The target is the translation elongation factor EFTu/EF1A C-terminal domain-containing protein from Bacteroidota.

Target sequence: MNSDFLIVKAKFTLYPTDEGGRKTPIVSGYRPDHVFEYKENSDDLIMAYVGDVNFEGQESLSPGESVMATIRFLRHGDIERFMQIGRVWWIHEARNRIGEAEIITI

Starting binder sequence: MTKEEKIIRELGKKLFKVAKKEDGLPGAYADEVLDEYEEETGVKLSTKTKMKIIAVASEIKKEDENQ

Predicted structure:
């Protein structure tokens, strides 16, 4: 089956504002840069992936909070290589790492 | 190449250039670039098309950094 999307359920976490996170909440449908790998000893990421984040049971998420989310990744690059239960990755706005996520269900 | 594929490629290149100028990532600048395009042309881009544009920008960024 050829689907353009790869869909996972993940625990999605925003860092607190005073720990480098966002200053304001996000709303469901949020579409950040998703980063799974960085170059060794660097803040330079290898690839940024795109996927929208749809929260379960709530419309918004504030800094410092976590939510279960359904994430729809566009299939491209090496995205499929990272799709294992328990995989953790990082959430970026520009160069700012503002959160993290963990795959719960595939 | 289809008209849609050409638009995706051109907007992906534009998004890459904006993100590079800001020393940032394509996702952070996508709304700015794509909203401007929709307003100027009257063309509405689907969510999937917008994601493809961001993906193109990300691939160009990866290639540019390997230079």
């Amino acid at each position: 089956m050829n689907s353009d999307f790869l869909i996972v359920k993940a625990k999605f976490t925003l860092y607190p504002t005073d720990e480098g996170g966002r200053k304001t909440p996000i709303v469901s449908g949020y579409r950040p840069d998703h980063v799974f790998e960085y170059k060794e000893n660097s803040d330079d990421l290898i690839m940024a992936y795109v996927g929208d984040v749809n929260f379960e049971g709530q419309e918004s998420l504030s800094p410092g909070e976590s939510v279960m989310a359904t994430i729809r990744f566009l299939r491209h690059g090496d995205i499929e290589r990272f799709m294992q239960i328990g995989r953790v990755w990082w959430i970026h706005e520009a160069r700012n790492r503002i959160g993290e996520a963990e795959i719960i269900t595939i | 190449m289809t008209k849609e594929e050409k638009i995706i490629r051109e907007l992906g290149k534009k998004l890459f250039k904006v993100a590079k100028k800001e020393d940032g990532l394509p996702g952070a600048y996508a709304d700015e670039v794509l909203d401007e395009y929709e307003e100027e042309t009257g063309v509405k881009l689907s969510t999937k098309t917008k994601m493809k544009i961001i993906a193109v920008a990300s691939e160009i960024k990866k290639e540019d950094e390997n230079q």

All structures and binding outcomes here are computed, with no measurements behind them.

## Trial 1

The variant changing binder alanine 28 to leucine, aspartate 31 to methionine and glutamate 65 to glutamine is predicted to lose much of its affinity. In the starting design, which remains the incumbent, Ala28 lies against target Ala94, while Asp31 and Glu65 form salt bridges with target Arg31 and Lys39. The variant cannot be placed reliably, and the effects of added bulk and lost charge cannot be separated.

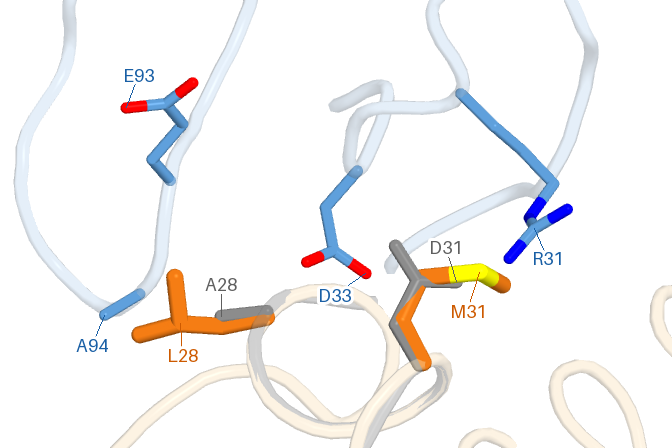
Alanine 28 to leucine and aspartate 31 to methionine are overlaid on the incumbent's pose, with old side chains gray, new ones orange and target residues, including Arg31 and Ala94, blue. Throughout, dashed lines are the polar contacts of just the one model drawn; the description keeps to bonds found in a majority of the models.

## Trial 2

Changing glycine 27 to arginine, lysine 52 to leucine and glutamate 65 to glutamine is a large predicted loss for binding. The incumbent's Gly27 makes a backbone hydrogen bond to target Asp33, and its Lys52 rests on target Leu74. Arginine might crowd the former site, but no dependable pose emerges and no edit is isolated.

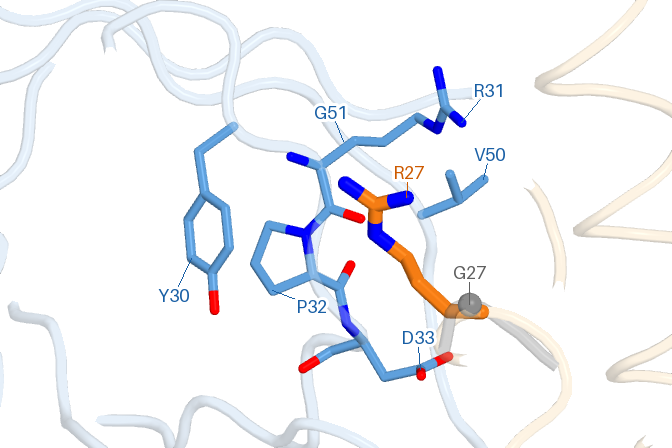
Glycine 27 to arginine is overlaid on the incumbent's pose near target Arg31, Pro32 and Asp33.

## Trial 3

Introducing lysine 62 to isoleucine is expected to lower binding. Lysine lies against target Met47, which a shorter, branched side chain may fit less well, although the variant's placement is too uncertain to tell.

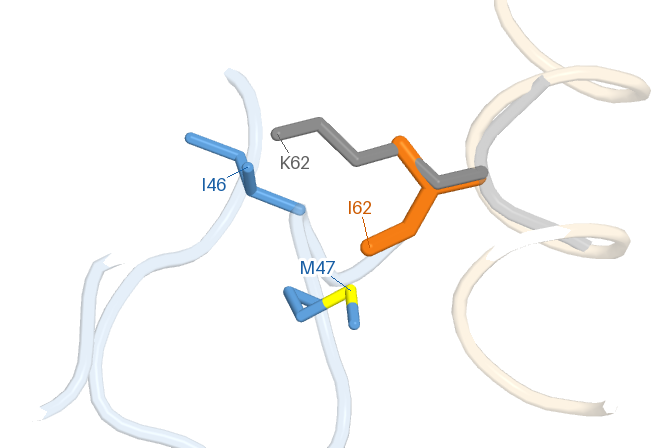
Lysine 62 to isoleucine is overlaid on the incumbent's pose beside target Ile46 and Met47.

## Trial 4

The isoleucine 54 to methionine variant is predicted to keep the incumbent's affinity. Both hydrophobic side chains contact target Arg31 and Val50. Binder Ala28 loses its backbone hydrogen bond to target Asp33 at no evident cost, and the edit is not retained.

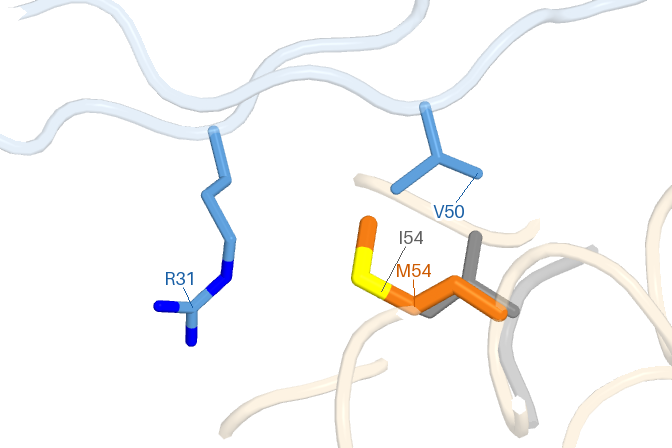
Isoleucine 54 to methionine is shown with target Arg31 and Val50.

## Trial 5

In the predictions, aspartate 23 to asparagine makes little difference to binding. This loop residue keeps its backbone hydrogen bond to target Arg95, and another hydrogen bond replaces their salt bridge. The charge appears dispensable, but the incumbent stands.

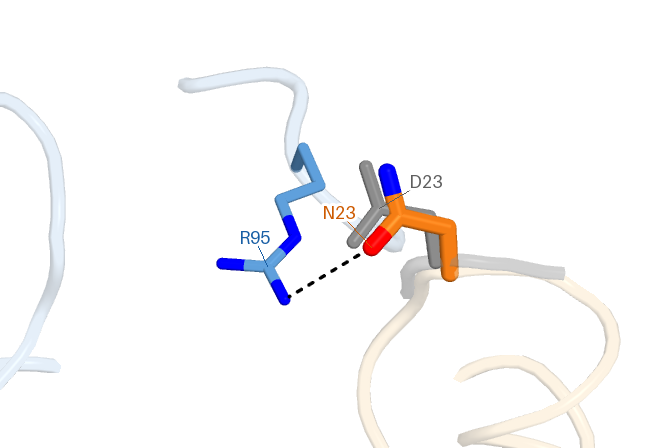
Aspartate 23 to asparagine is shown with target Arg95.

## Trial 6

Introducing leucine 25 to glycine is expected to lower binding sharply. Leucine reaches from the binder's loop to target Asp33, Leu45, His92 and Ala94. Without it no reliable pose is found, suggesting that this incumbent depends on that packing.

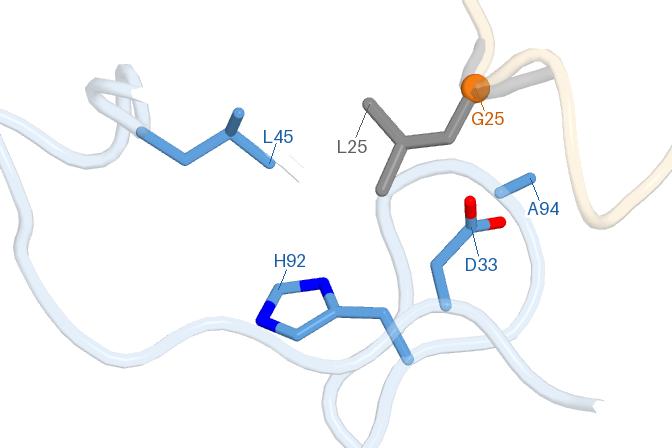
Leucine 25 to glycine is overlaid on the incumbent's pose among target Asp33, Leu45, His92 and Ala94.

## Trial 7

The variant combining serine 58 to alanine, lysine 62 to histidine and glutamate 65 to aspartate, all in the third helix, is predicted to gain affinity. Binder His62 preserves the contact with target Met47 and adds a hydrogen bond to the backbone of target Ile46. Meanwhile, position 58 gives up its hydrogen bond to the backbone of target Ala48, and position 65 now only grazes target Lys39.

The new hydrogen bond may outweigh these losses, but no single edit can be credited. All three enter the incumbent.

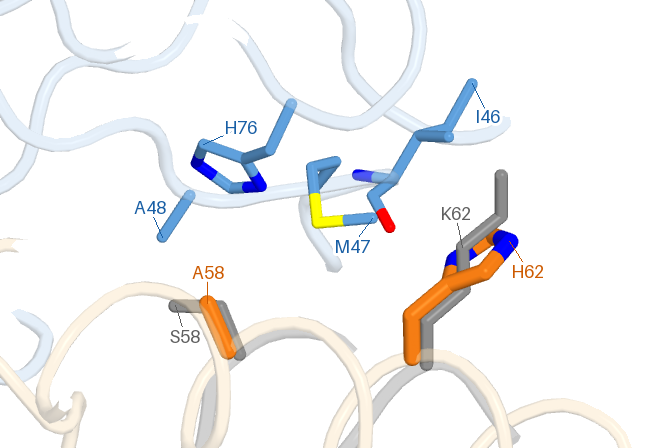
Lysine 62 to histidine and serine 58 to alanine are shown with target Ile46, Met47, Ala48 and His76.

## Trial 8

As modelled, methionine 51 to leucine is a large loss for binding. Methionine lies across target Phe5, Val50 and Gly51, whereas the variant has no convincing placement. Both residues are hydrophobic, so methionine's flexible, unbranched shape probably matters on this strand surface.

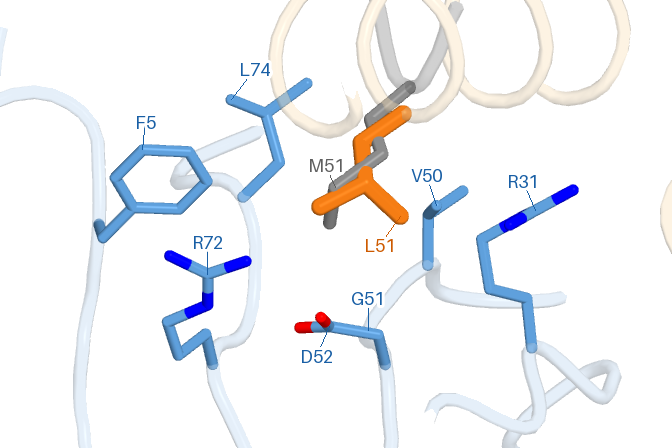
Methionine 51 to leucine is shown with target Phe5, Val50 and Gly51.

## Trial 9

Introducing lysine 48 to valine is expected to leave binding intact. Valine still contacts target Phe5 but forfeits the salt bridge to target Asp4, which suggests that lysine's charge brings little net benefit. The incumbent is unchanged.

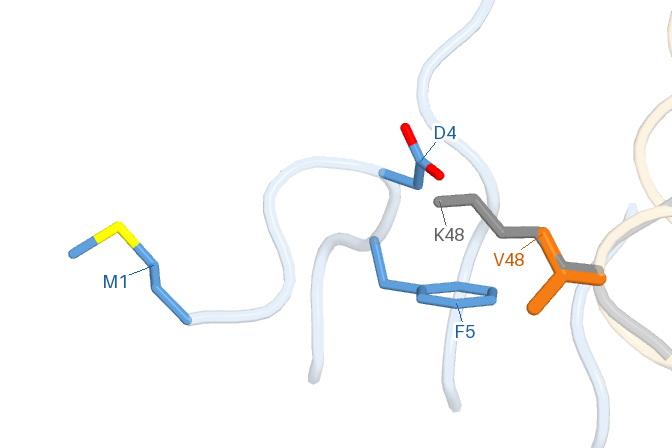
Lysine 48 to valine is shown with target Asp4 and Phe5.

## Trial 10

The lysine 52 to isoleucine variant is predicted to match the incumbent's affinity and is not kept. Either residue rests on target Leu74, so a hydrocarbon surface seems sufficient here.

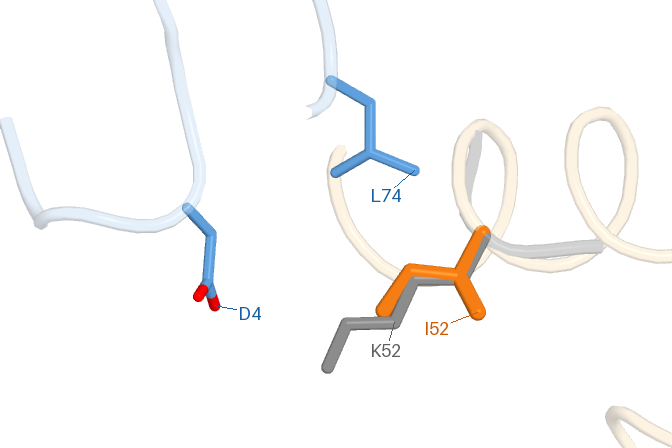
Lysine 52 to isoleucine is shown with target Asp4 and Leu74.

## Trial 11

Leucine 25 to alanine is a large computed loss for binding and leaves the pose uncertain. A methyl group cannot span leucine's contacts with target Asp33, Leu45, His92 and Ala94, on which this incumbent apparently still relies.

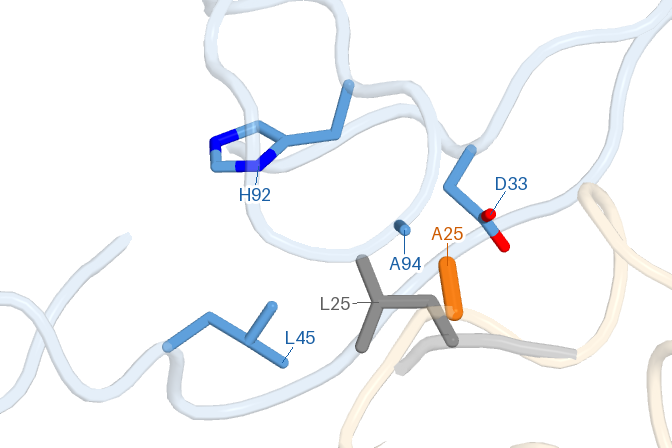
Leucine 25 to alanine is overlaid on the incumbent's pose among target Asp33, Leu45, His92 and Ala94.

## Trial 12

Introducing lysine 48 to aspartate is expected to raise binding, and the edit is carried forward. The residue stays against target Phe5 but switches its salt bridge from target Asp4 to Arg72. Binder Met51 also gains contacts with target Arg31 and Asp52. Because valine is neutral in effect here, the gain probably comes from the new pairing and neighbouring packing more than from removing lysine.

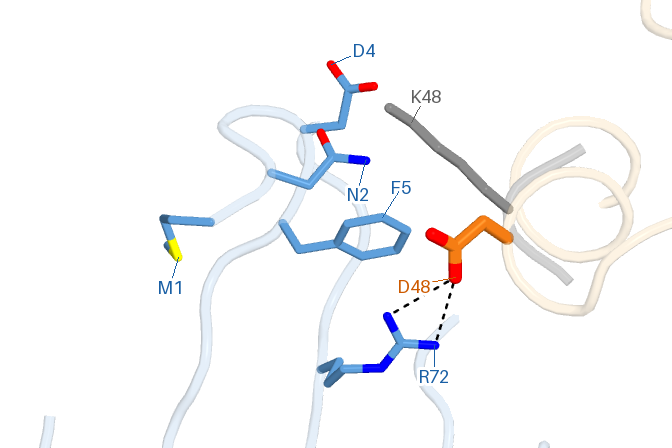
Lysine 48 to aspartate is shown with target Asp4, Phe5 and Arg72.

## Trial 13

The glycine 27 to alanine variant is predicted to gain affinity and becomes the incumbent. This second-helix residue keeps its backbone hydrogen bond to target Asp33 and now also nestles against target Pro32 and Asp33. The added methyl group plausibly fills a small gap, outweighing the loss of binder Ala28's backbone hydrogen bond to the same aspartate.

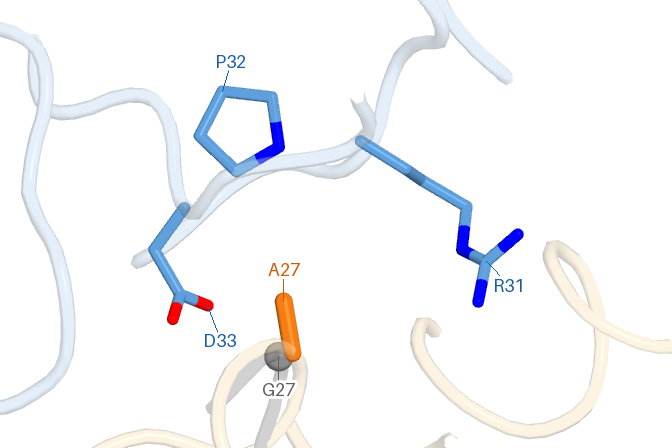
Glycine 27 to alanine is shown with target Arg31, Pro32 and Asp33.

## Trial 14

In the predictions, alanine 55 to serine is a loss for binding. Both residues sit against target His76, so the contacts do not explain the result. Partly burying a hydroxyl without a partner is one possible cost.

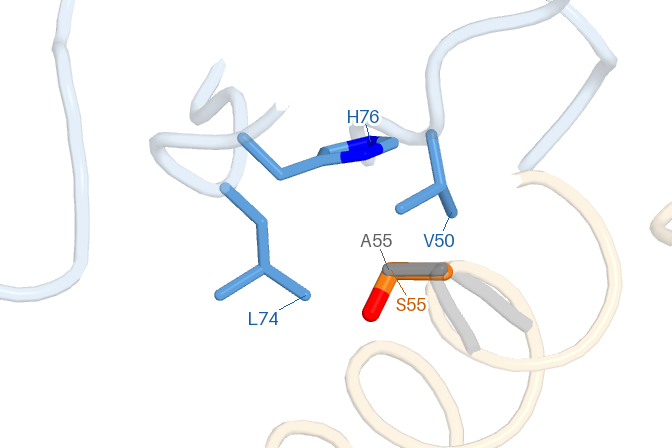
Alanine 55 to serine is shown with target Val50, Leu74 and His76.

## Trial 15

Introducing tyrosine 29 to tryptophan, methionine 51 to valine and isoleucine 54 to tyrosine is expected to lower binding greatly. The incumbent's Tyr29 only brushes target Ala94, but its Met51 and Ile54 both cover target Arg31 and Val50. Shortening one and enlarging the other may spoil that shared fit, though the variant gives no trustworthy pose to confirm it.

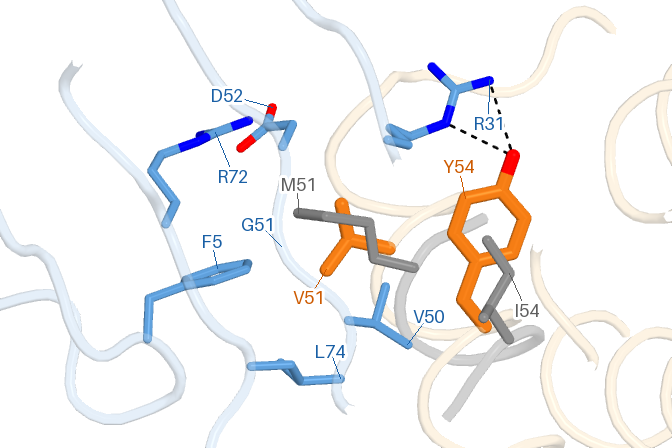
Methionine 51 to valine and isoleucine 54 to tyrosine are shown with target Phe5, Arg31 and Val50.

## Trial 16

The proline 26 to arginine variant is predicted to lose much of its affinity. Neither loop residue makes much contact with the target. However, binder Ala27 loses its packing against target Pro32, and binder His62 its hydrogen bond to target Ile46. Proline's rigidity may help seat the wider interface.

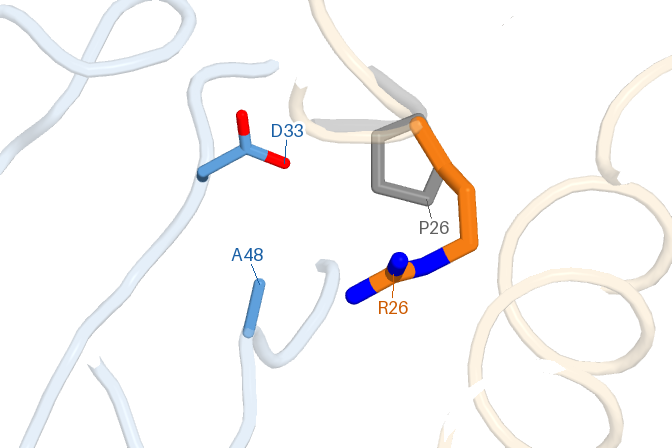
Proline 26 to arginine is shown with target Asp33 and Ala48.

## Trial 17

Changing aspartate 23 to glutamate, leucine 25 to phenylalanine and lysine 61 to proline is a large modelled loss for binding. The salt bridge to target Arg95 disappears, and position 25 trades target Leu45 and Ala94 for Val35 and Ala48. Binder Ala28 and Tyr29 gain contacts, but binder His62 loses its hold on target Ile46 and Met47. Proline may distort the helix next to that histidine, although its effect is not isolated.

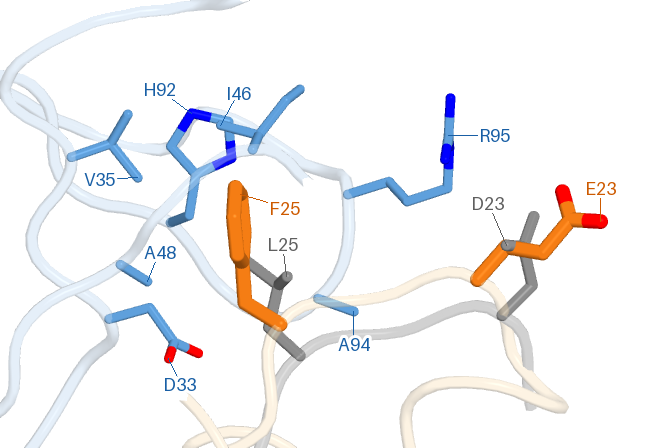
Leucine 25 to phenylalanine and aspartate 23 to glutamate are shown with target Val35, His92 and Arg95.

## Trial 18

Introducing leucine 25 to glycine into the current incumbent is expected to raise binding greatly, and the edit is kept. Glycine itself makes only glancing contact, but binder Ala28, Tyr29 and Ala58 now settle against target Glu93, Ala94 and Ala48, respectively.

The same edit is a large predicted loss in trial 6, before the changes at positions 27, 48, 58, 62 and 65. These may now anchor the binder well enough that removing leucine lets the helices sit closer.

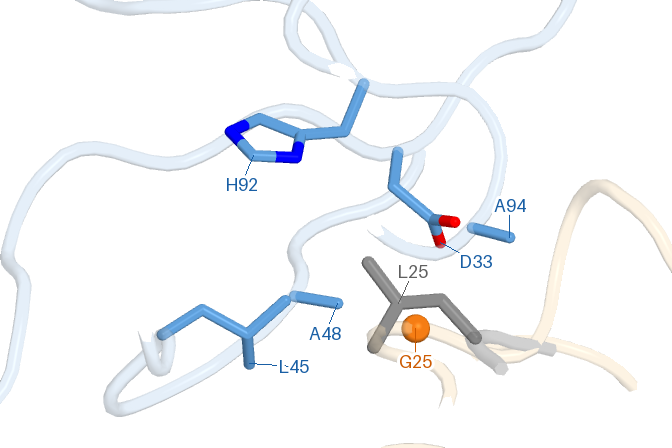
Leucine 25 to glycine is shown with target Asp33, Leu45, Ala48 and Ala94.

## Trial 19

The aspartate 23 to serine variant is predicted to keep the incumbent's affinity. Aspartate by now scarcely reaches target Arg95. Serine rests against it without evident benefit and is not adopted.

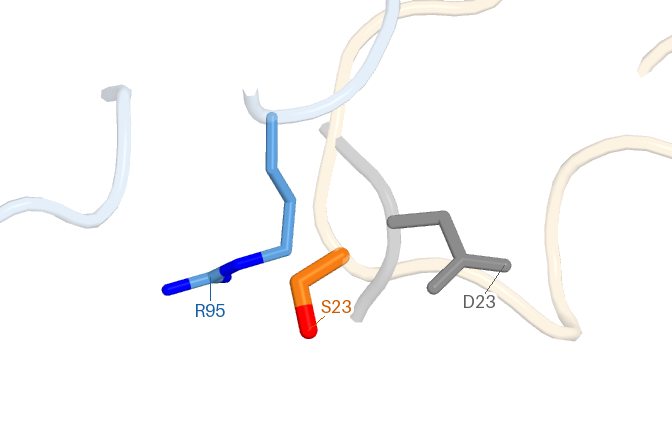
Aspartate 23 to serine is shown with target Arg95.

## The final design and the target's preferences

The best design is the incumbent from trial 18: MTKEEKIIRELGKKLFKVAKKEDGGPAAYADEVLDEYEEETGVKLSTDTKMKIIAVAAEIKHEDDNQ

It carries Gly25, Ala27, Asp48, Ala58, His62 and Asp65. Its interface is modelled with confidence, and its predicted binding is far better than that of the starting design.

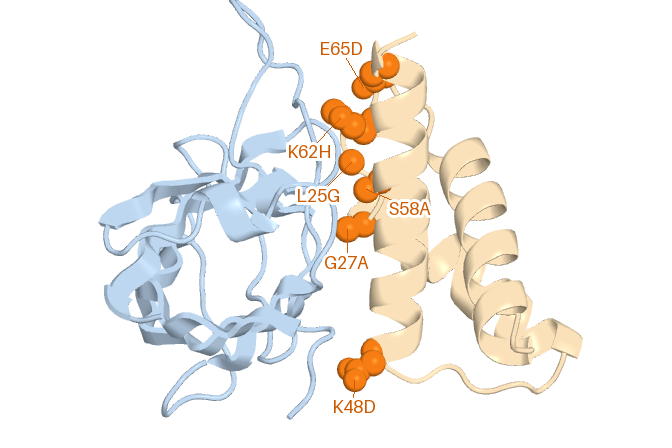
The final complex shows the target in pale blue and the binder in pale orange, with side chains that differ from the start as orange spheres.

The predictions favor a nonpolar centre on the binder's third helix: flexible methionine at 51 over target Phe5, Val50 and Gly51, isoleucine or methionine at 54, and alanine at 55 against target His76. Small side chains suit the close approaches, with binder Ala27 on target Pro32 and Asp33, and alanines also at 28 and 58.

Polar contacts surround this centre. Aspartate at 48 is favored opposite target Arg72, and in the final model binder Asp31 and Asp65 pair with target Arg31 and Lys39. Binder Glu59 and His62 hydrogen-bond to target His76 and the Ile46 backbone, respectively. Binder positions 23 and 52 tolerate losing their charge.

The predictions disfavor branching at 51, serine at 55, isoleucine at 62 and arginine in place of binder Pro26. At position 25 they favor leucine in the earlier designs, and glycine only once the surrounding interface has been remodelled.